# Design review: a minibinder for a DUF3037 domain-containing protein

The site on this target, a DUF3037 domain-containing protein from Flavobacteriaceae, mixes nonpolar side chains with charged and polar groups. A binder has to cover the greasy surface without taking water from the polar groups and leaving them unpaired.

Target sequence: MQDKVVYEYAVIRVVPKIEREEFVNIGLILFSKRKRFIKFDYIIHEEKIKGFCNDFDIEQLEQNLQSFAKICSGTKDGGPIAQLEADEKFRWITAIKSSSIQSSRPHPGFSDDLEKTFARLYDELVK

The starting binder has 63 residues, with an N-terminal loop and two helices: QEYAFYGFSAEELKALLKKLKRVHERKLEKAREENDEEDLRLYRAWFKEFKKEVREALAELEQ

In silico complex, binder last:
Amino acid sequence: MQDKVVYEYAVIRVVPKIEREEFVNIGLILFSKRKRFIKFDYIIHEEKIKGFCNDFDIEQLEQNLQSFAKICSGTKDGGPIAQLEADEKFRWITAIKSSSIQSSRPHPGFSDDLEKTFARLYDELVK
Amino acid sequence: QEYAFYGFSAEELKALLKKLKRVHERKLEKAREENDEEDLRLYRAWFKEFKKEVREALAELEQ
């Protein structure tokens, strides 16, 4: 039996104008239930976003993404959701949150080093 | 914090409430054992606020 664990990840997207069905990848969330692992990181590609919508509210976007980061860190300032298990945090964050922030469907995989897997996926899909 | 529930079914929201209740009960028990009045106030306020948001979302789904 391999010494690997199942994980799931999703890409967090901004949708500057919903009617155009265009999006920019801006974040990654990954969890493993067995390891009680969850990680979220983001980068706001402001130039790309404003290329789709010049007057997009970047400040509001960053506030929303900071909230997701607090939830995943599990600190008290992340509120009640930050106190849940990793799989519940993942479901919460990857639900359709608004017309401007959406998630890819979850993608499963296997990993023996979740931090390394996160860093690779983040580099490939979000940076 | 405002919460958006667009992707949740009514059943998922109810299940989420049950899990939060259990977590908050454990946190309240620990705060009582440690005589931590600030944590008691915090966890009570959090559950009250979150429950209100979930009830409003459920009402919208059931109209």

Every structure and binding outcome here comes from computation, with nothing measured. Each trial makes its substitutions in the best design so far, initially the starting binder.

## The binder's loop and two helices

Trial 1 combines p.Ala4Val in the loop, p.Glu12His in the first helix and p.Leu42Gln in the second. The starting binder cannot be placed reliably on the target, so its residues have no assignable contacts. In the model, this mutant looks like a step backward. Its placement is also uncertain, leaving the loss unexplained.

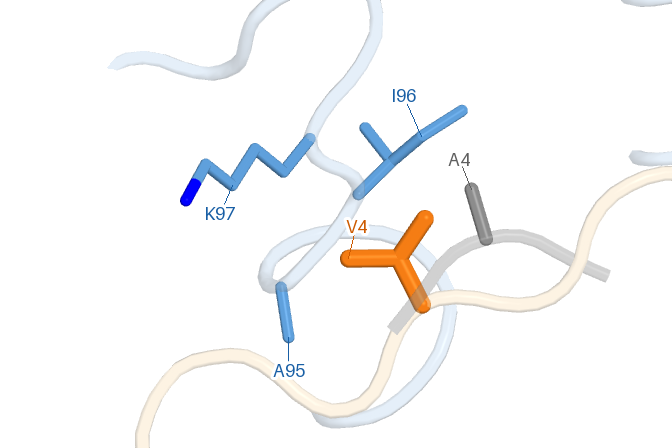
The p.Ala4Val site, with the old side chain gray, the new one orange and target Ala95, Ile96 and Lys97 blue. In every panel, a dashed line is a polar contact in that particular model; the description keeps to bonds found in a majority of the models.

Trial 2 makes p.Lys52Arg in the second helix. The substitution likely leaves complex formation about the same, and it is not kept. It preserves the positive charge, and the pose stays unresolved.

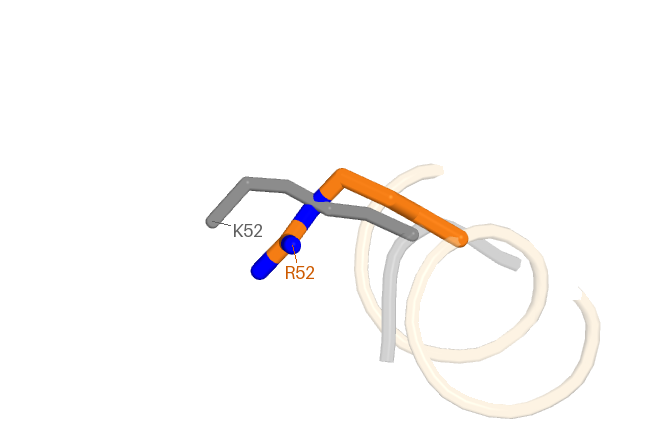
The p.Lys52Arg site, with no target residue near enough to draw.

Trial 3 exchanges aromatics in the second helix through p.Trp46Phe and p.Phe50Trp. The pair is expected to lower affinity for the target. Without a dependable pose, neither ring can be blamed.

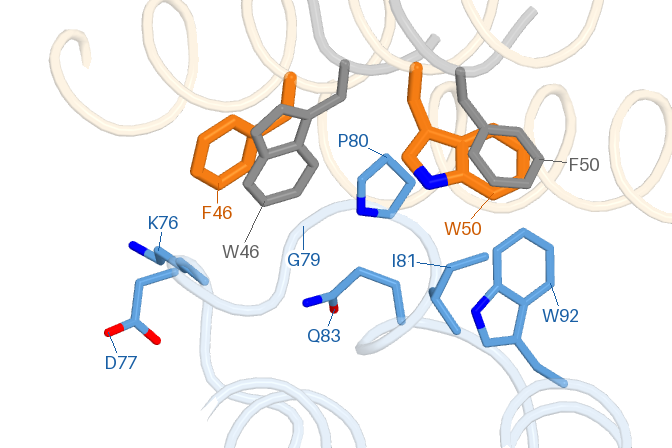
The p.Trp46Phe and p.Phe50Trp sites, with target residues including Lys76, Pro80 and Trp92.

Trial 4 makes p.Phe8Glu in the loop, with p.Lys19His and p.Val23Asn in the first helix. Between this variant and the best design so far, the better predicted binder is the latter. No trustworthy contacts emerge to say why.

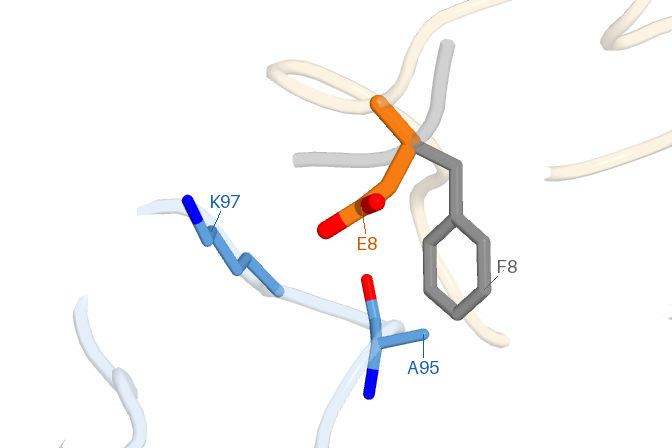
The p.Phe8Glu site near target Ala95 and Lys97, with the old binder laid onto the new pose.

Trial 5 removes a loop ring with p.Phe5Leu and reverses a first-helix charge with p.Lys27Glu. The combination is predicted to be unfavorable for binding, and the binder's position remains undefined.

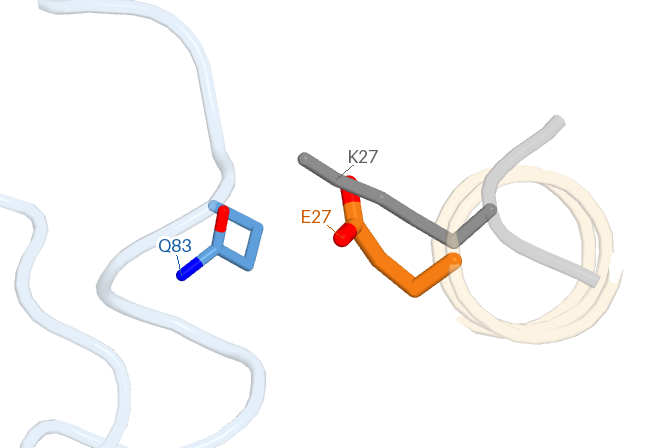
The p.Lys27Glu site beside target Gln83.

Trial 6 pairs p.Tyr3His in the loop with p.Lys19Met in the first helix. If these were made, binding would probably be compromised. Both trials that replace binder Lys19 fare worse, but neither isolates it.

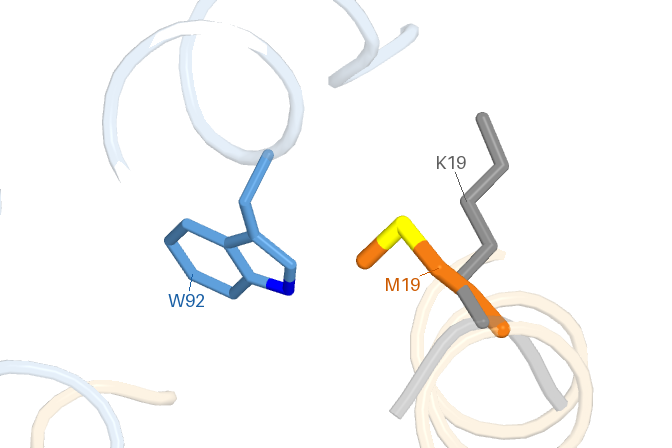
The p.Lys19Met site near target Trp92, with the old binder laid onto the new pose.

Trial 7 makes p.Phe8Asp alone in the loop. The modelled mutant looks like a setback. Its pose is unreliable, but together with trial 4 the result suggests that an acid is a poor replacement for this ring.

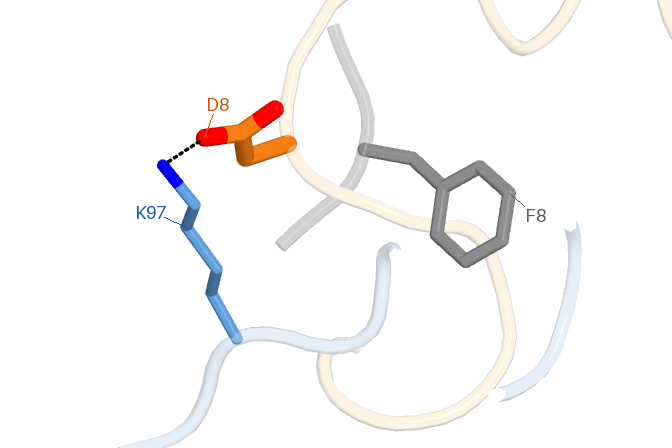
The p.Phe8Asp site near target Lys97, with the old binder laid onto the new pose.

Trial 8 enlarges a first-helix side chain through p.Val23Tyr. This likely disfavors complex formation. Excess bulk is a possible cause, though there is no settled interface to confirm it.

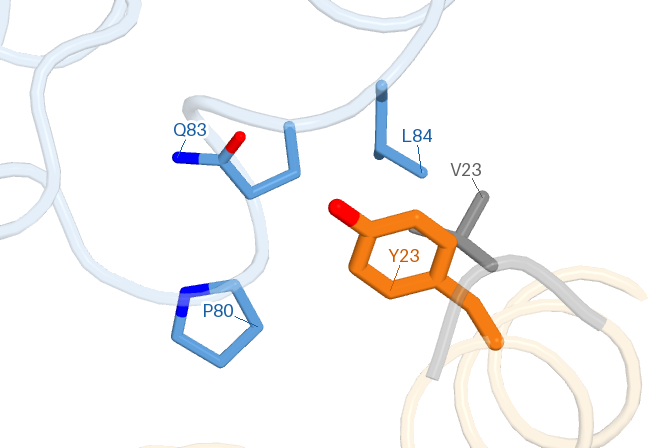
The p.Val23Tyr site with target Pro80, Gln83 and Leu84.

## The binder's second helix

Trial 9, still on the starting binder, makes p.Tyr43Trp, p.Trp46Gln and p.Val54Ala. Together they are expected to raise affinity greatly, and all three are carried forward.

The binder now has a defined pose. Its Trp43 rests against target Lys76 and Gln83. Its Gln46 lies over target Gly79 and Pro80 and hydrogen-bonds to the backbone of target Lys76, while its Ala54 makes no lasting contact. Plausibly the broad indole covers the carbon stems of polar side chains while the slimmer amide reaches the backbone, but the credit cannot be divided.

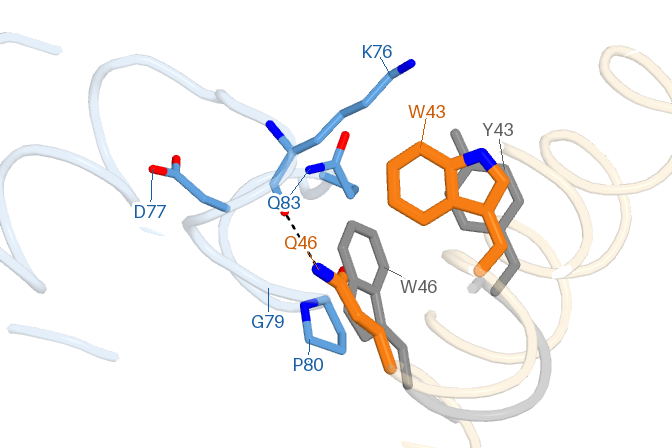
The p.Trp46Gln and p.Tyr43Trp sites with target Lys76, Asp77, Gly79, Pro80 and Gln83.

## The surface around target Trp92

Trial 10 makes p.Phe8Tyr, where the loop's phenylalanine touches target Arg91, Trp92 and Ala95, and p.Ala15Arg, at a first-helix position with no stable contact. Of the variant and the best design so far, the variant is the better predicted binder, so both substitutions stay.

Binder Tyr8 still meets target Arg91 and Trp92 and adds a hydrogen bond to the latter's backbone. Binder Arg15 finds no steady partner, while binder Val23 gains target Gln83. The added hydroxyl is a reasonable explanation, although it is not tested alone.

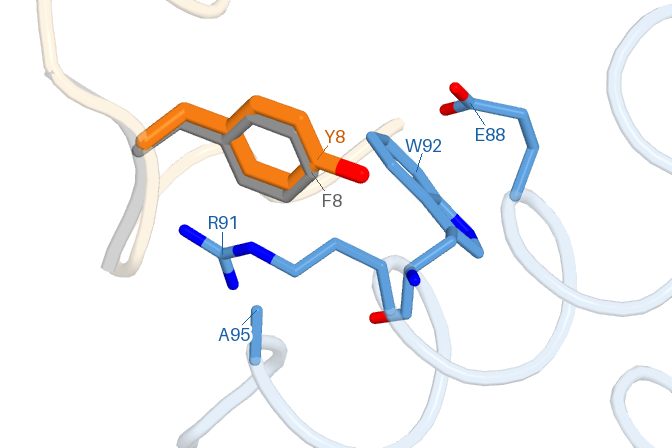
The p.Phe8Tyr site with target Glu88, Arg91, Trp92 and Ala95.

Trial 11 applies p.Tyr8Leu to that same tyrosine against target Arg91 and Trp92. This is predicted to be strongly unfavorable for binding. Leucine retains only the packing on Trp92, and the backbone hydrogen bond from binder Gly7 to target Arg91 also disappears. Hydrophobicity alone seems insufficient here, and the flat ring may help hold the neighboring backbone in place.

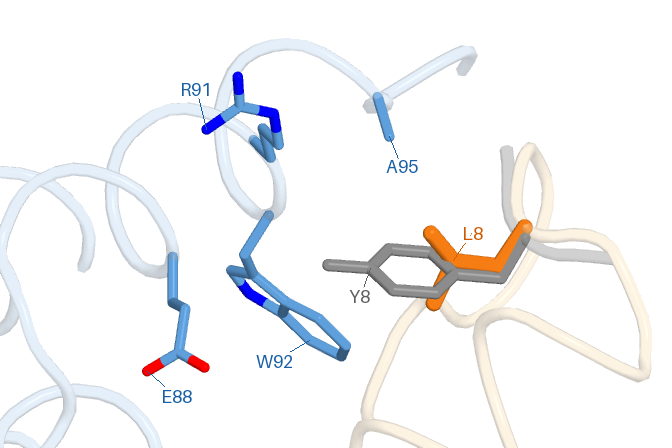
The p.Tyr8Leu site with target Glu88, Arg91, Trp92 and Ala95.

Trial 12 combines p.Tyr3Phe, p.Leu16Ser and p.Phe50Tyr. Beforehand, the loop's Tyr3 touches target Trp92, the first helix's Leu16 touches target Ile81 and Trp92, and the second helix's Phe50 touches both of those and target Pro80. If these were made, binding would probably be severely compromised.

Binder Phe3 moves to target Lys97 and Ser98, binder Ser16 only grazes target Glu88, and binder Tyr50 keeps the old ring's partners. Lost nonpolar cover at position 16 is a likely contributor, though the other changes may share the blame.

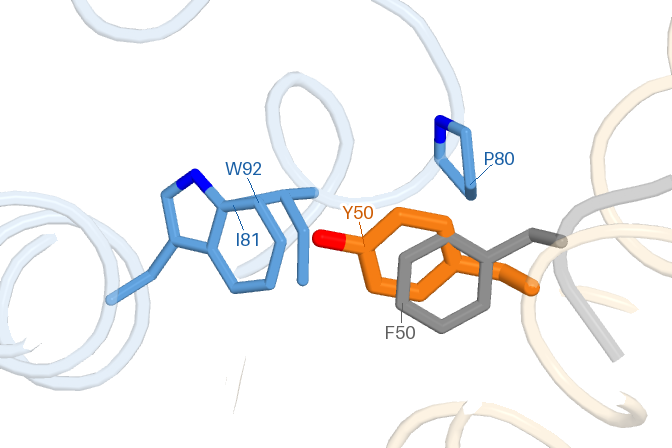
The p.Phe50Tyr site with target Pro80, Ile81 and Trp92.

## The surface around target Pro80

Trial 13 makes p.Leu20Val in the first helix, where leucine contacts target Pro80 and Leu84. In the model this looks like an improvement, and it is carried forward.

Valine keeps only Leu84, while binder His24 gains target Pro80 and Gln83. Binder Phe47 leaves target Pro80, and binder Phe50 leaves target Trp92. The shorter side chain may let the first helix settle more comfortably, at some cost to the second.

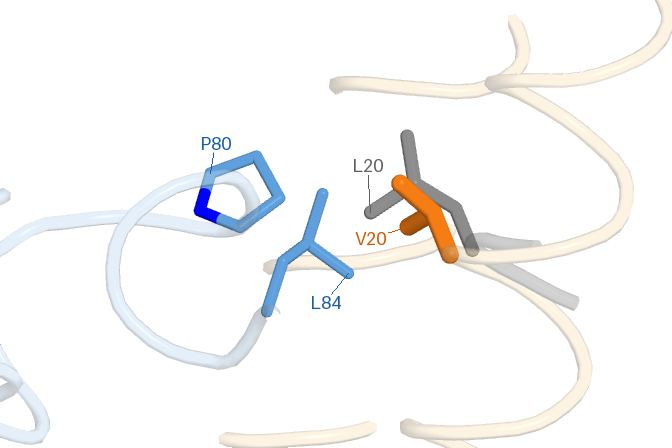
The p.Leu20Val site with target Pro80 and Leu84.

Trial 14 makes p.Ala4Arg, p.His24Phe and p.Gln46Trp. Binder Ala4 sits against target Trp92, binder His24 against target Pro80 and Gln83, and binder Gln46 bonds to the target's Lys76 backbone. The set is expected to lower affinity sharply.

The arginine merely brushes target Trp92 and Ser98, the phenylalanine has no stable partner, and the tryptophan meets target Lys76 and Gly79 without the hydrogen bond. Binder Val23 and Trp43 lose target Leu84 and Lys76, respectively. Binder Tyr3 gains target Pro80 and binder Arg15 forms a salt bridge with target Glu88, but these apparently cannot offset the poorer fit of larger side chains.

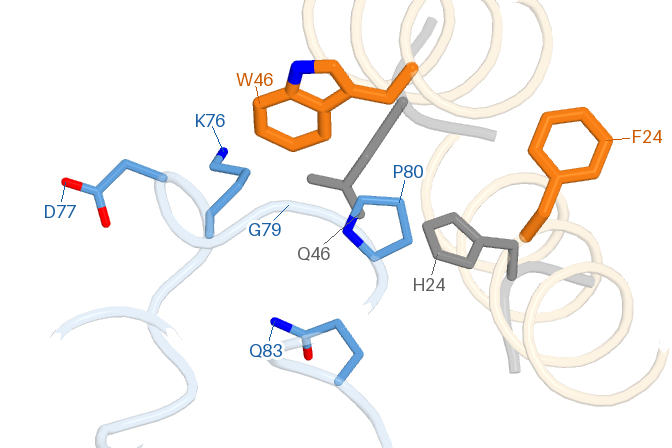
The p.Gln46Trp and p.His24Phe sites, with target residues including Lys76, Pro80 and Gln83.

Trial 15 pairs p.Leu16Met, at the leucine covering target Ile81 and Trp92, with p.Gln46Trp, at the glutamine beside target Lys76, Gly79 and Pro80. The best design so far is predicted to bind far better than this variant, which loses its defined pose. Tryptophan at binder position 46 is suspect again, although methionine's flexibility could also matter.

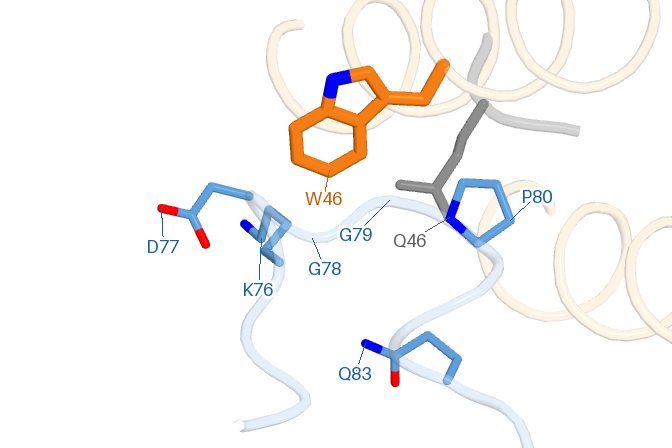
The p.Gln46Trp site with target Lys76 through Pro80, and Gln83.

## The loop and helices across target Trp92 and Ile81

Trial 16 changes the loop through p.Tyr3Glu, p.Ala4Gly and p.Phe5His. The tyrosine now touches target Ser98, and the other two touch target Trp92. The set is computed to be highly unfavorable for binding.

Binder Glu3 and His5 hold no steady contacts, while binder Gly4 only skims target Lys97, which binder Tyr6 loses. A more polar, more flexible loop probably covers the target's indole poorly.

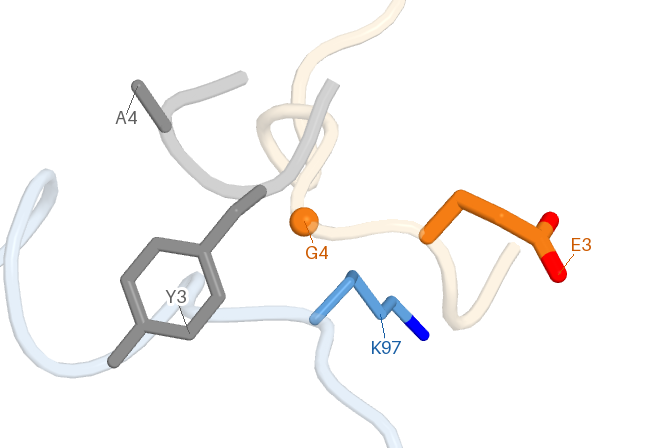
The p.Tyr3Glu and p.Ala4Gly sites near target Lys97, with the old binder laid onto the new pose.

Trial 17 makes p.Ala4Phe and p.Leu16Ala. Both old residues touch target Trp92, and the leucine also reaches target Ile81. With these substitutions, binding would probably suffer greatly.

The pose shifts, putting binder Phe4 on target Asn64 and leaving binder Ala16 with only target Trp92. Binder Gly7, Tyr8 and Leu13 gain contacts, but binder Tyr6 and Val20 lose theirs, and the salt bridge from binder Lys19 to target Glu88 breaks. Bulk added in the loop apparently cannot replace bulk removed from the helix.

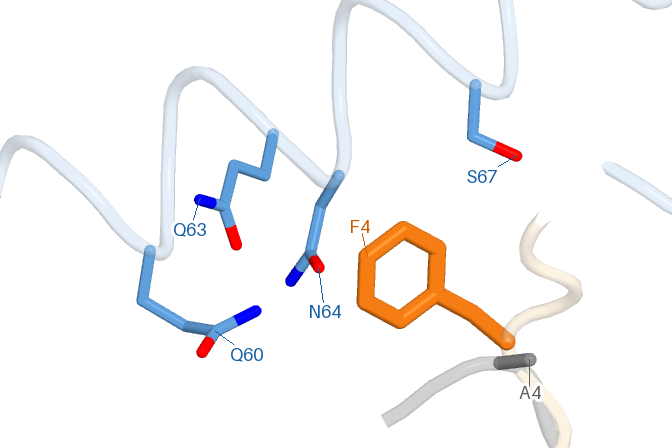
The p.Ala4Phe site with target Gln60, Gln63, Asn64 and Ser67, the old binder laid onto the new pose.

Trial 18 makes p.Phe5Tyr, at a loop ring on target Trp92, and p.Phe50Ile, at a second-helix ring on target Pro80 and Ile81. If both were made, binding would probably be much weaker. No reliable pose remains, so a misplaced hydroxyl and a missing ring are both only possible causes.

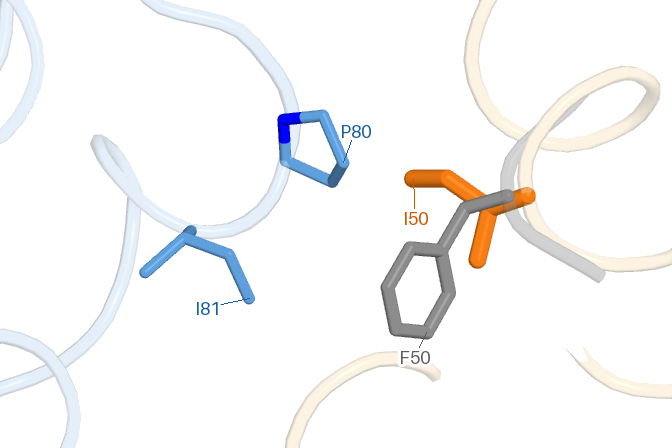
The p.Phe50Ile site with target Pro80 and Ile81, the variant laid onto the earlier design's pose.

## The whole interface

The best design overall comes from trial 13 and is predicted to bind far better than the start, with a confidently modelled interface. It carries p.Phe8Tyr, p.Ala15Arg, p.Leu20Val, p.Tyr43Trp, p.Trp46Gln and p.Val54Ala.

Final sequence: QEYAFYGYSAEELKRLLKKVKRVHERKLEKAREENDEEDLRLWRAQFKEFKKEAREALAELEQ

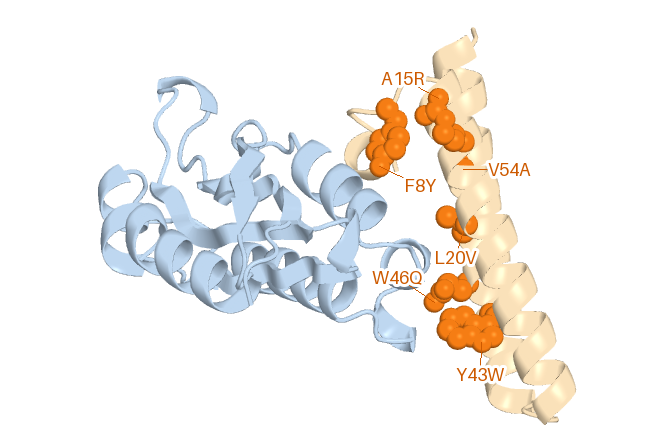
The final complex, with the target pale blue, the binder pale orange and side chains that differ from the start as orange spheres.

The predictions favor closely sized nonpolar cover over target Pro80, Ile81, Leu84 and Trp92. The binder supplies a small Ala4, aromatic Phe5 and Phe50, a full-length Leu16 and a compact Val20. They also favor a ring at binder position 8, where tyrosine lies on target Arg91, Trp92 and Ala95, although its hydrogen bond is absent from the final model.

At the rim, the favored design sets binder Trp43 against target Lys76 and Gln83, and bonds binder Gln46 to the target backbone. Binder Glu12, Lys19 and Asp39 form salt bridges with target Arg91, Glu88 and Lys76, respectively, though none is tested alone.

Single substitutions support valine over leucine at binder position 20, and argue against aspartate or leucine at 8 and, in the starting binder, tyrosine at 23. On the weaker evidence of combined substitutions, the predictions also favor keeping the binder's loop from becoming more polar, keeping position 16 from shrinking, and keeping bulky replacements out of positions 4, 24 and 46.